The target is the alpha subunit of integration host factor, a DNA-bending protein from Pseudomonadota. The site is a largely hydrophobic helical surface, bordered by polar side chains, loops and a strand.

Target sequence: MGKSVIRADLAESIYQQIGLSRSESADIVATILEEVSLSLEKGETVKISSFGSFSVRSKSERIGRNPKTGQEVPITPRRVLSFRPSHILRDRLNDD

The binder is a nanobody, numbered sequentially along its chain rather than by an antibody scheme.

Starting design: QVQLVESGGGLVQAGGSLRLSCAASGSTFGINIMGWYRQAPGKQRDFLAVIISDRFTHYADSVKGRFTISRDNAKNTAYLQMNSLKVEDTAVYYCAAGRLGSSSPPYWGQGTQVTVSS

Here is the predicted structure of the unmutated complex.
Amino acid sequence: MGKSVIRADLAESIYQQIGLSRSESADIVATILEEVSLSLEKGETVKISSFGSFSVRSKSERIGRNPKTGQEVPITPRRVLSFRPSHILRDRLNDD
Amino acid sequence: QVQLVESGGGLVQAGGSLRLSCAASGSTFGINIMGWYRQAPGKQRDFLAVIISDRFTHYADSVKGRFTISRDNAKNTAYLQMNSLKVEDTAVYYCAAGRLGSSSPPYWGQGTQVTVSS
């Protein structure tokens, strides 16, 4: 099983690839995540070329039931984030 | 092998503008990070701007608001639009390109001279 990639690993890759300081590389990662987050908060789709798109979808309010008490409770409306990989990314996952 | 060739440098008066180009050729598939640097005589190379996935940009404070990086993926070319140039911007400007997550070192161009006269 692979290990998890964290923000620091992304920043290290930027440092190694283009020679920015580690501090600047970390700032870049933070800026990317913030820009993506802000766009999604507005309900906008974030398309990243050759990678995929993130989109936000609303789910309607509905009635659920507490499985322990049987009491009906409303399930409040919420927004759901989804990711759709690009064709290029999907091909990379299955490339030789 | 990827080759980077910078162009667009030259002599310009203070307050003027220049647009630098960095054309990538060769095995360019997967290049997803490109950046601009400069080096004045006797100084260390300074980071200026980077573009990631032809979308996310980051700038050094010294050029923020004056310089704009962009990329045309169809031409495998990055650009640096430099406005409001100052004598202090005089340097050799270098382009770099790489693949995030790769263990291979980044590629560098040979540089283009920019000279800003007062």

All structures and effects on binding here are computed, not measured. The starting design covers the target's Ile14, Ile18, Leu20, Ile28 and Ile32 with residues from its CDR loops and framework, while its CDR3 backbone hydrogen-bonds to the target's Ser13 and Gln17. Mutations are always in the binder, and each step is compared with the current lead, the best design up to that point.

## Step 1: F56W, P106G

What happens when F56W enlarges a CDR2 ring and P106G frees the CDR3 backbone?

Result: The pair is predicted to strengthen binding and becomes the current lead. Trp56 keeps phenylalanine's packing against the target's Ile32, Val36 and Ile48, and its ring NH adds a hydrogen bond to Glu35. Pro106 rested against the target's Gln17, whereas Gly106 bonds to it backbone to backbone. Either change could be responsible.

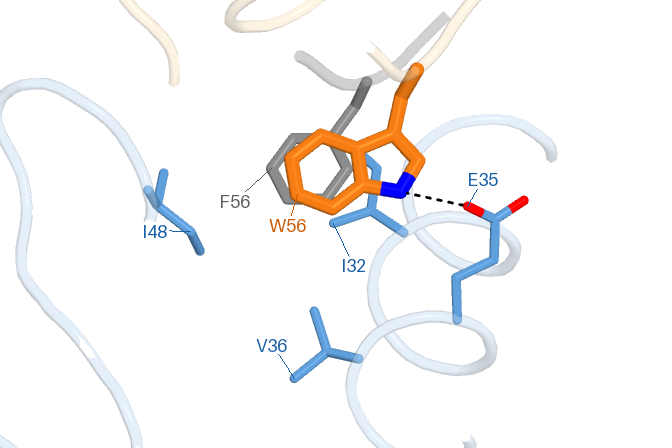
F56W beside the target's Ile32, Glu35, Val36 and Ile48, with the old side chain gray, the new one orange and target residues blue. Each close-up shows one of several predicted models, with close polar atoms joined by dashes; the discussion ignores those that don't recur across predictions.

## Step 2: F29S, I52V, H58F

How does the lead respond to F29S in CDR1, with I52V and H58F in CDR2?

Result: Binding is predicted to strengthen, and all three are carried forward. His58 hydrogen-bonded to the target's Glu24; Phe58 instead lies across Ile28, Thr31 and Ile32, a plausible match for a nonpolar ring. The shorter Val52 keeps the target's Ile32 but leaves Ile28. Ser29 grazes the target's Arg92, where Phe29 had no stable contact.

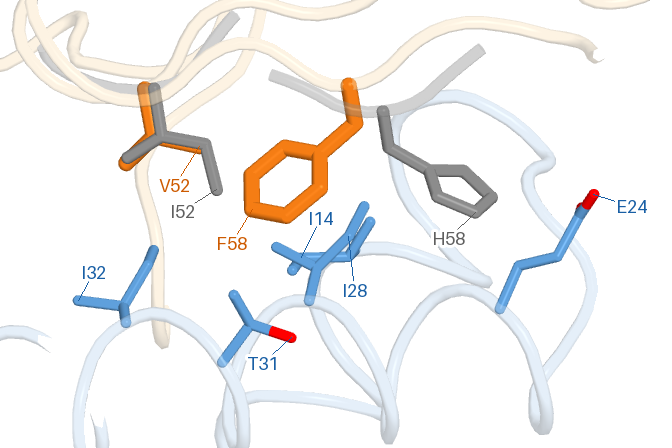
H58F and I52V with the target's Ile14, Glu24, Ile28, Thr31 and Ile32.

## Step 3: G98R

What does a long, charged side chain do in CDR3, through G98R?

Result: It is predicted to weaken binding sharply. Gly98 sat lightly against the target's Gln17 and Ile18, and the variant cannot be placed reliably. Arginine may simply lack room.

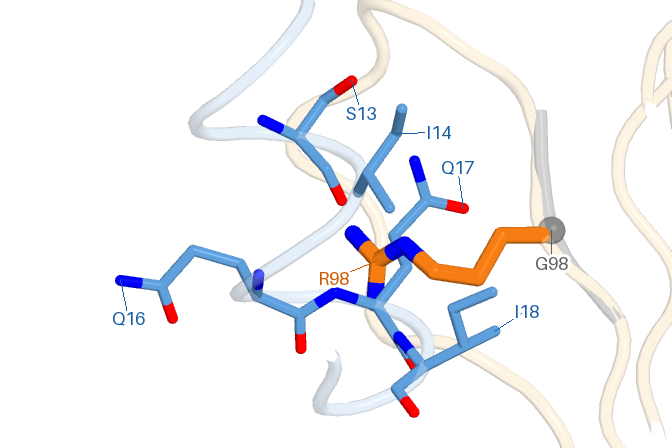
G98R laid onto the earlier design's pose, near the target's Ser13, Ile14, Gln16, Gln17 and Ile18.

## Step 4: G30A, A96S, S102D

How do G30A in CDR1 and A96S and S102D in CDR3 fare?

Result: Together they are predicted to diminish binding. The contacts, all preserved, do not explain why: residue 30 skims the target's Arg92, residue 96 meets Ile18, and the backbone of 102 bonds to Gln17.

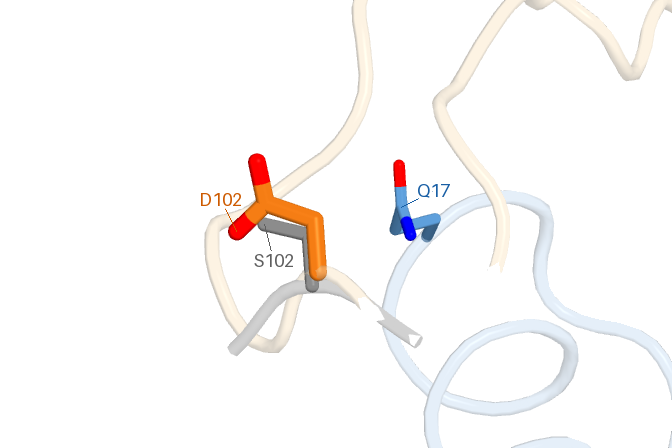
S102D beside the target's Gln17.

## Step 5: D54Y, S102H

What follows from adding rings with D54Y in CDR2 and S102H in CDR3?

Result: The pair is predicted to weaken binding. Tyr54 presses on the target's Ser49, which aspartate only brushed, and the backbone of His102 bonds to Ser13 as well as Gln17. However, the binder's Ile33 loses the target's Ile14, and that hydrophobic contact may matter more.

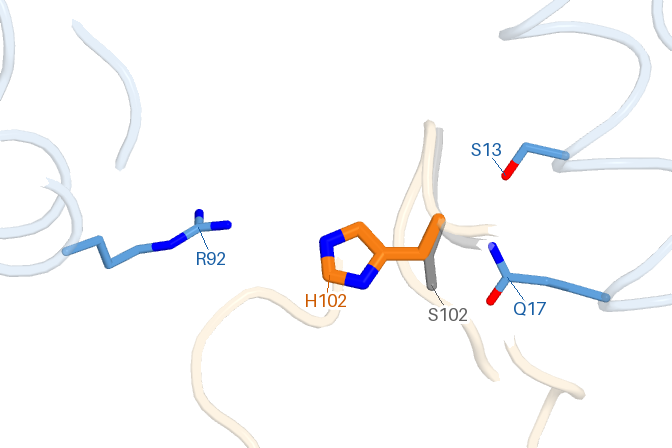
S102H with the target's Ser13, Gln17 and Arg92.

## Step 6: W56F

What does W56F, restoring the original residue, do alone?

Result: The reversal is predicted to diminish binding. Phe56 touches the target's Ile32 and Glu35, but cannot hydrogen-bond to the glutamate and loses Val36 and Ile48. The binder's Arg55 and Asn73 also lose their bonds to the target's Lys47 and Ser49. This isolates a benefit from tryptophan, probably through both its size and its NH.

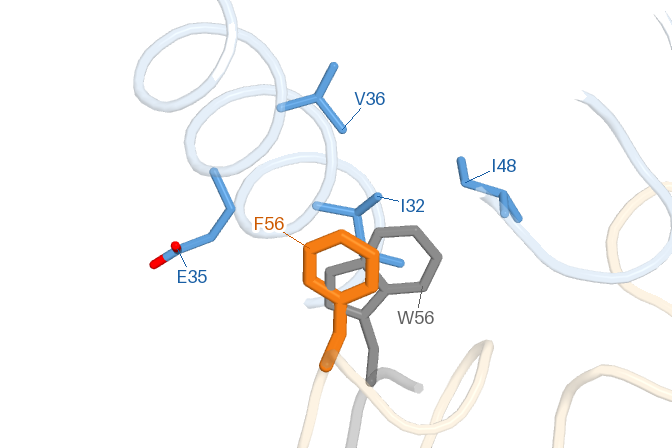
W56F among the target's Ile32, Glu35, Val36 and Ile48.

## Step 7: D54E, W56F

And if W56F comes with D54E, a longer acid nearby?

Result: Binding is predicted to weaken greatly. Phe56 retains the hydrophobic contacts this time but again lacks the bond to the target's Glu35, and the binder's Ile33 leaves Ile14. Glu54 apparently adds a cost, though it grazes the target's Ser49 just as aspartate did.

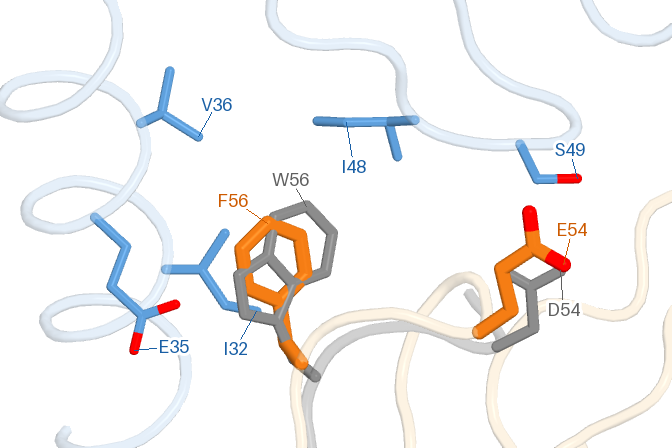
W56F and D54E with the target's Ile32, Glu35, Val36, Ile48 and Ser49.

## Step 8: F58V, S102Q

What comes of shrinking one side chain with F58V and lengthening another with S102Q?

Result: These are predicted to diminish binding substantially. Val58 reaches the target's Ile28 but no longer Thr31 or Ile32. Gln102 adds a backbone bond to the target's Ser13, so lost coverage at 58 seems the likelier cause.

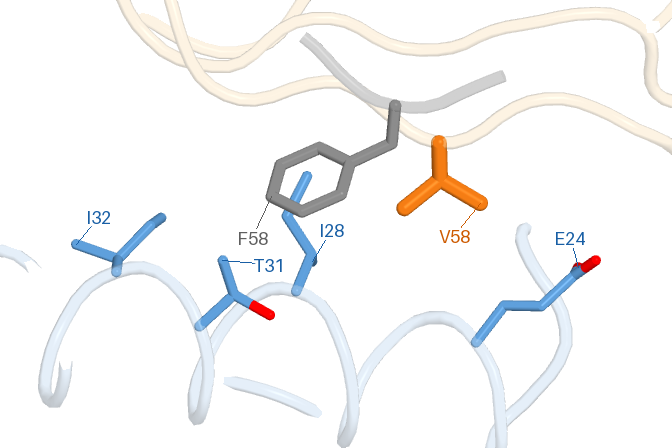
F58V with the target's Glu24, Ile28, Thr31 and Ile32.

## Step 9: G98Q

How does an uncharged residue behave at 98, in G98Q?

Result: It is predicted to weaken binding severely, leaving no dependable pose. Charge alone therefore cannot explain step 3. Crowding near the target's Gln17 and Ile18, or a need for glycine's flexibility, would fit both.

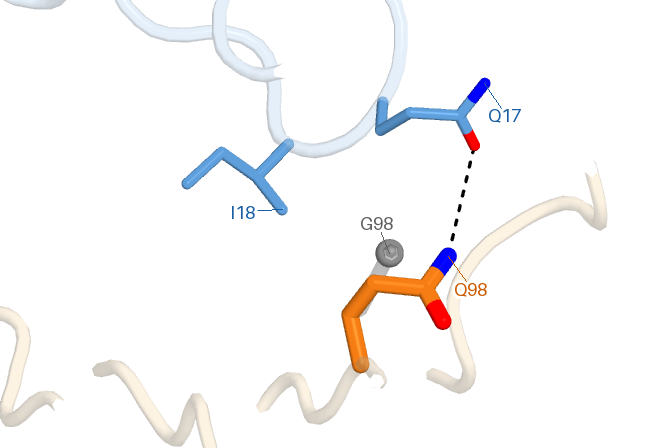
G98Q beside the target's Gln17 and Ile18.

## Step 10: V50T, G101T, G106F

What about V50T in CDR2, with G101T and G106F in CDR3?

Result: The trio is predicted to diminish binding greatly, and its placement is uncertain. Val50 bordered the target's Ile18, Leu20 and Ile28, Gly101 bonded to Ser13, and Gly106 skimmed Gln17. Added polarity at 50 or the loss of either glycine could be to blame.

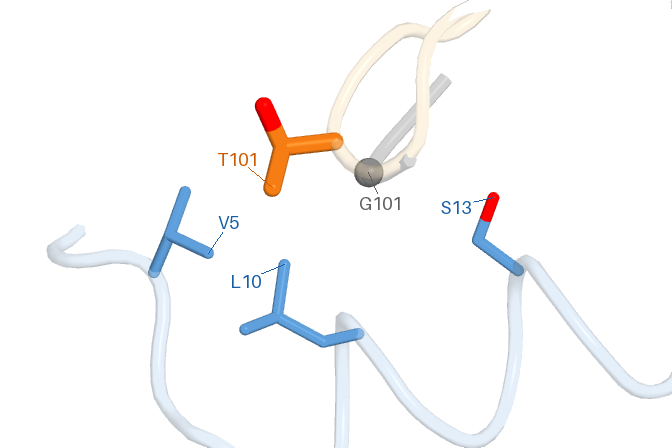
G101T with the target's Val5, Leu10 and Ser13.

## Step 11: G30Y, G98P, S104I

How do G30Y, G98P and S104I, each adding bulk, act together?

Result: They are predicted to weaken binding. Tyr30 settles against the target's Arg92, while Pro98 and Ile104 remain light contacts around Gln17. The binder's Ile33 and Leu100 lose the target's Ile14 and Leu10, respectively, suggesting a looser hydrophobic fit.

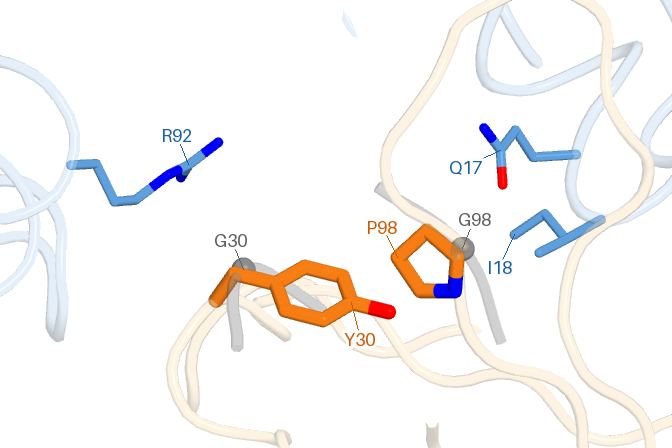
G30Y and G98P with the target's Gln17, Ile18 and Arg92.

## Step 12: L100I

What does moving a side-chain branch in CDR3 do, as in L100I?

Result: This mutation is predicted to boost binding and joins the current lead. Like leucine, Ile100 packs against the target's Leu10 and Ile14, and the backbone of the binder's Ser104 now bonds to Gln17. Branching nearer the backbone may help set the loop's shape.

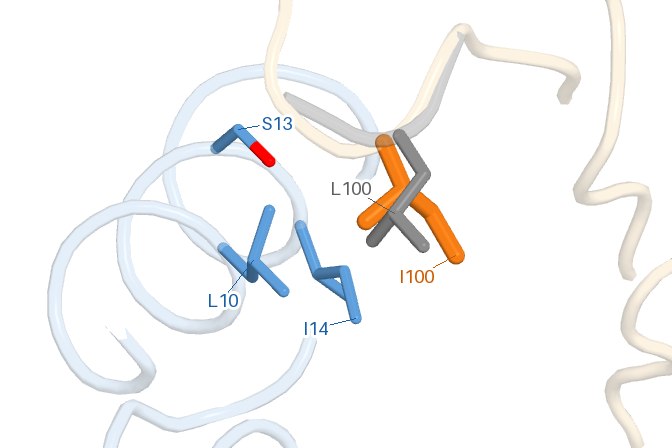
L100I with the target's Leu10, Ser13 and Ile14.

## Step 13: F58Y, G106Y

What happens with two tyrosines, F58Y and G106Y?

Result: Binding is predicted to diminish sharply. No reliable pose emerges, so it is unclear whether the trouble lies at 58, over the target's Ile28, Thr31 and Ile32, or at 106, beside Gln17.

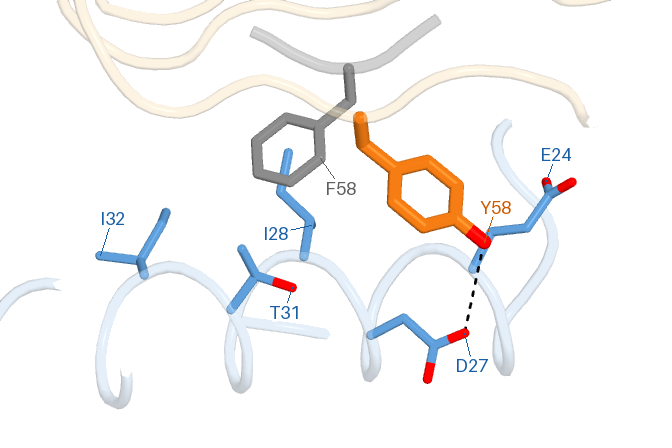
F58Y with the target's Glu24, Asp27, Ile28, Thr31 and Ile32.

## Step 14: R55Y, F58Y, S102G

How does F58Y fare alongside R55Y and S102G instead?

Result: This set is predicted to weaken binding. Tyr58 keeps the target's Ile28 but trades Thr31 and Ile32 for Glu24 and Asp27, hydrogen-bonding to the aspartate. Tyr55 gives up arginine's bond to the target's Lys47 backbone, and Gly102 loses the bond to Gln17. Since Tyr58 can be placed here, Tyr106 looks the likelier disruptor in step 13.

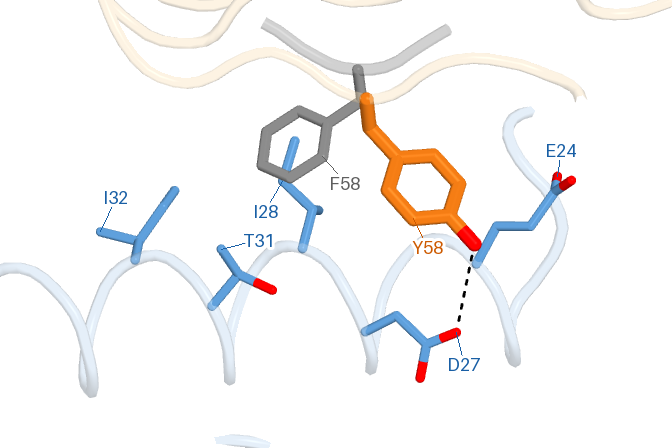
F58Y near the target's Glu24, Asp27, Ile28, Thr31 and Ile32.

## Step 15: S29N, G106L

What is the effect of S29N in CDR1 with G106L in CDR3?

Result: They are predicted to weaken binding markedly. Asn29 drifts from the target's Arg92, and Leu106 presses on Gln17, which glycine only skimmed. The pose shifts, and the binder's Ile33, Val50 and Ala96 lose the target's Ile14, Leu20 and Ile18, respectively. Leucine may act as a wedge.

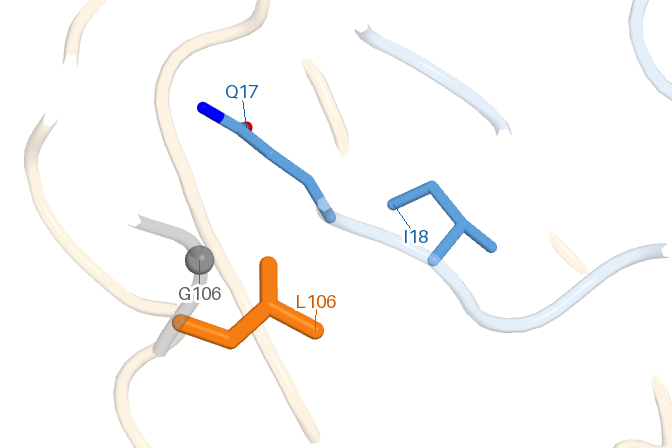
G106L beside the target's Gln17 and Ile18.

## Step 16: R55T, G98L, S104D

Where do R55T, G98L and S104D take the design?

Result: The combination is predicted to diminish binding greatly. Thr55 loses the target's Lys47, while Asp104 keeps the backbone bond to Gln17. Leu98 packs against the target's Gln17 and Ile18, but the binder's Ile33 and Ala96 come away from Ile18, again suggesting crowding at 98.

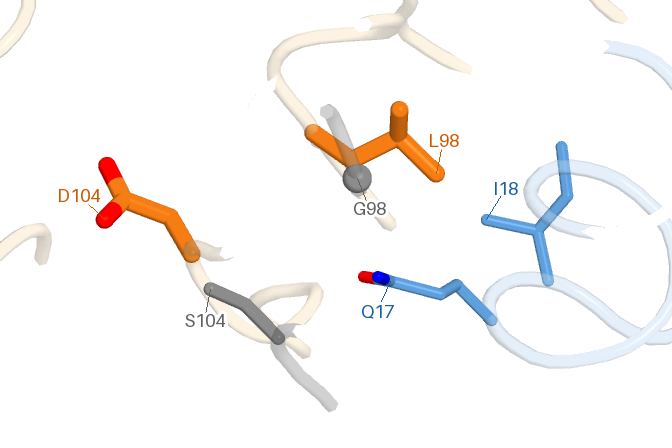
G98L and S104D with the target's Gln17 and Ile18.

## Step 17: S102T

What does one extra methyl group do, in S102T?

Result: Binding is predicted to stay about the same, and the lead keeps serine. Thr102 retains the backbone bond to the target's Gln17 and adds one from its side chain, perhaps too exposed to water to help.

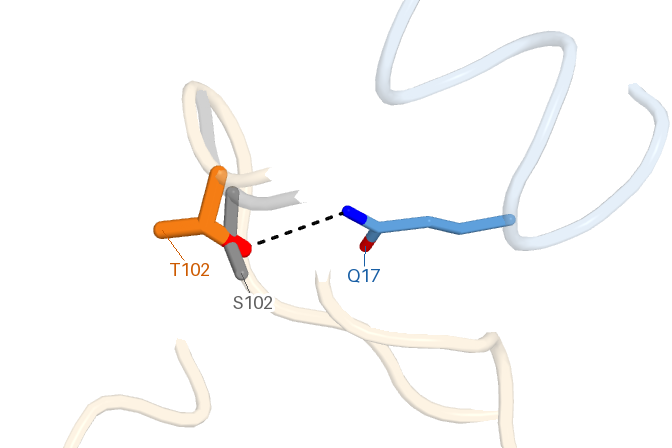
S102T beside the target's Gln17.

## Step 18: F58Q, R99F

What if F58Q removes a ring from CDR2 while R99F adds one to CDR3?

Result: The exchange is predicted to weaken binding. Gln58 keeps the target's Ile28 and bonds to the Glu24 backbone, but abandons Thr31 and Ile32. Phe99 preserves arginine's backbone bond to the target's Gln17, though Ser104 loses its own. Reduced packing at 58 is again a plausible cause.

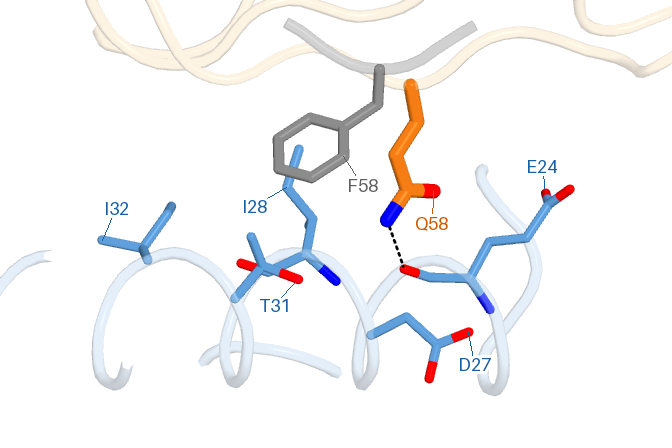
F58Q with the target's Glu24, Asp27, Ile28, Thr31 and Ile32.

## What this target wants

The best design is the lead from step 12, carrying F29S, I52V, F56W, H58F, L100I and P106G. It has a confidently modelled interface and is predicted to bind far more strongly than the start.

Final design: QVQLVESGGGLVQAGGSLRLSCAASGSTSGINIMGWYRQAPGKQRDFLAVIVSDRWTFYADSVKGRFTISRDNAKNTAYLQMNSLKVEDTAVYYCAAGRIGSSSPGYWGQGTQVTVSS

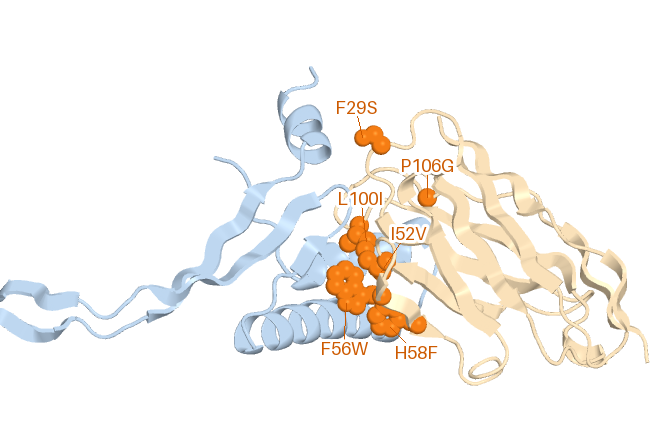
The whole final complex, with the target pale blue, the binder pale orange and side chains that differ from the start as orange spheres.

The predictions favor broad hydrophobic coverage edged with hydrogen bonds. Tryptophan at binder position 56 covers the target's Ile32, Val36 and Ile48 while bonding to Glu35, and isoleucine at 100 suits Leu10 and Ile14. Phenylalanine at 58 spans the target's Ile28, Thr31 and Ile32, although it is never tested alone.

The binder's Ile33, Phe47, Val50, Ala96 and Trp108 supply nonpolar contacts around the target's Ile14, Ile18 and Leu20. Its Tyr37, Arg55 and Asn73 hydrogen-bond to the target's Ile18, Lys47 and Ser49, respectively, and the CDR3 backbone holds Ser13 and Gln17, with serine or threonine serving at 102.

The predictions argue against replacing Gly98 and, from combined mutations only, against bulk at 106 or smaller or more polar residues at 58. They give little support to new contacts gained at the expense of existing hydrophobic packing.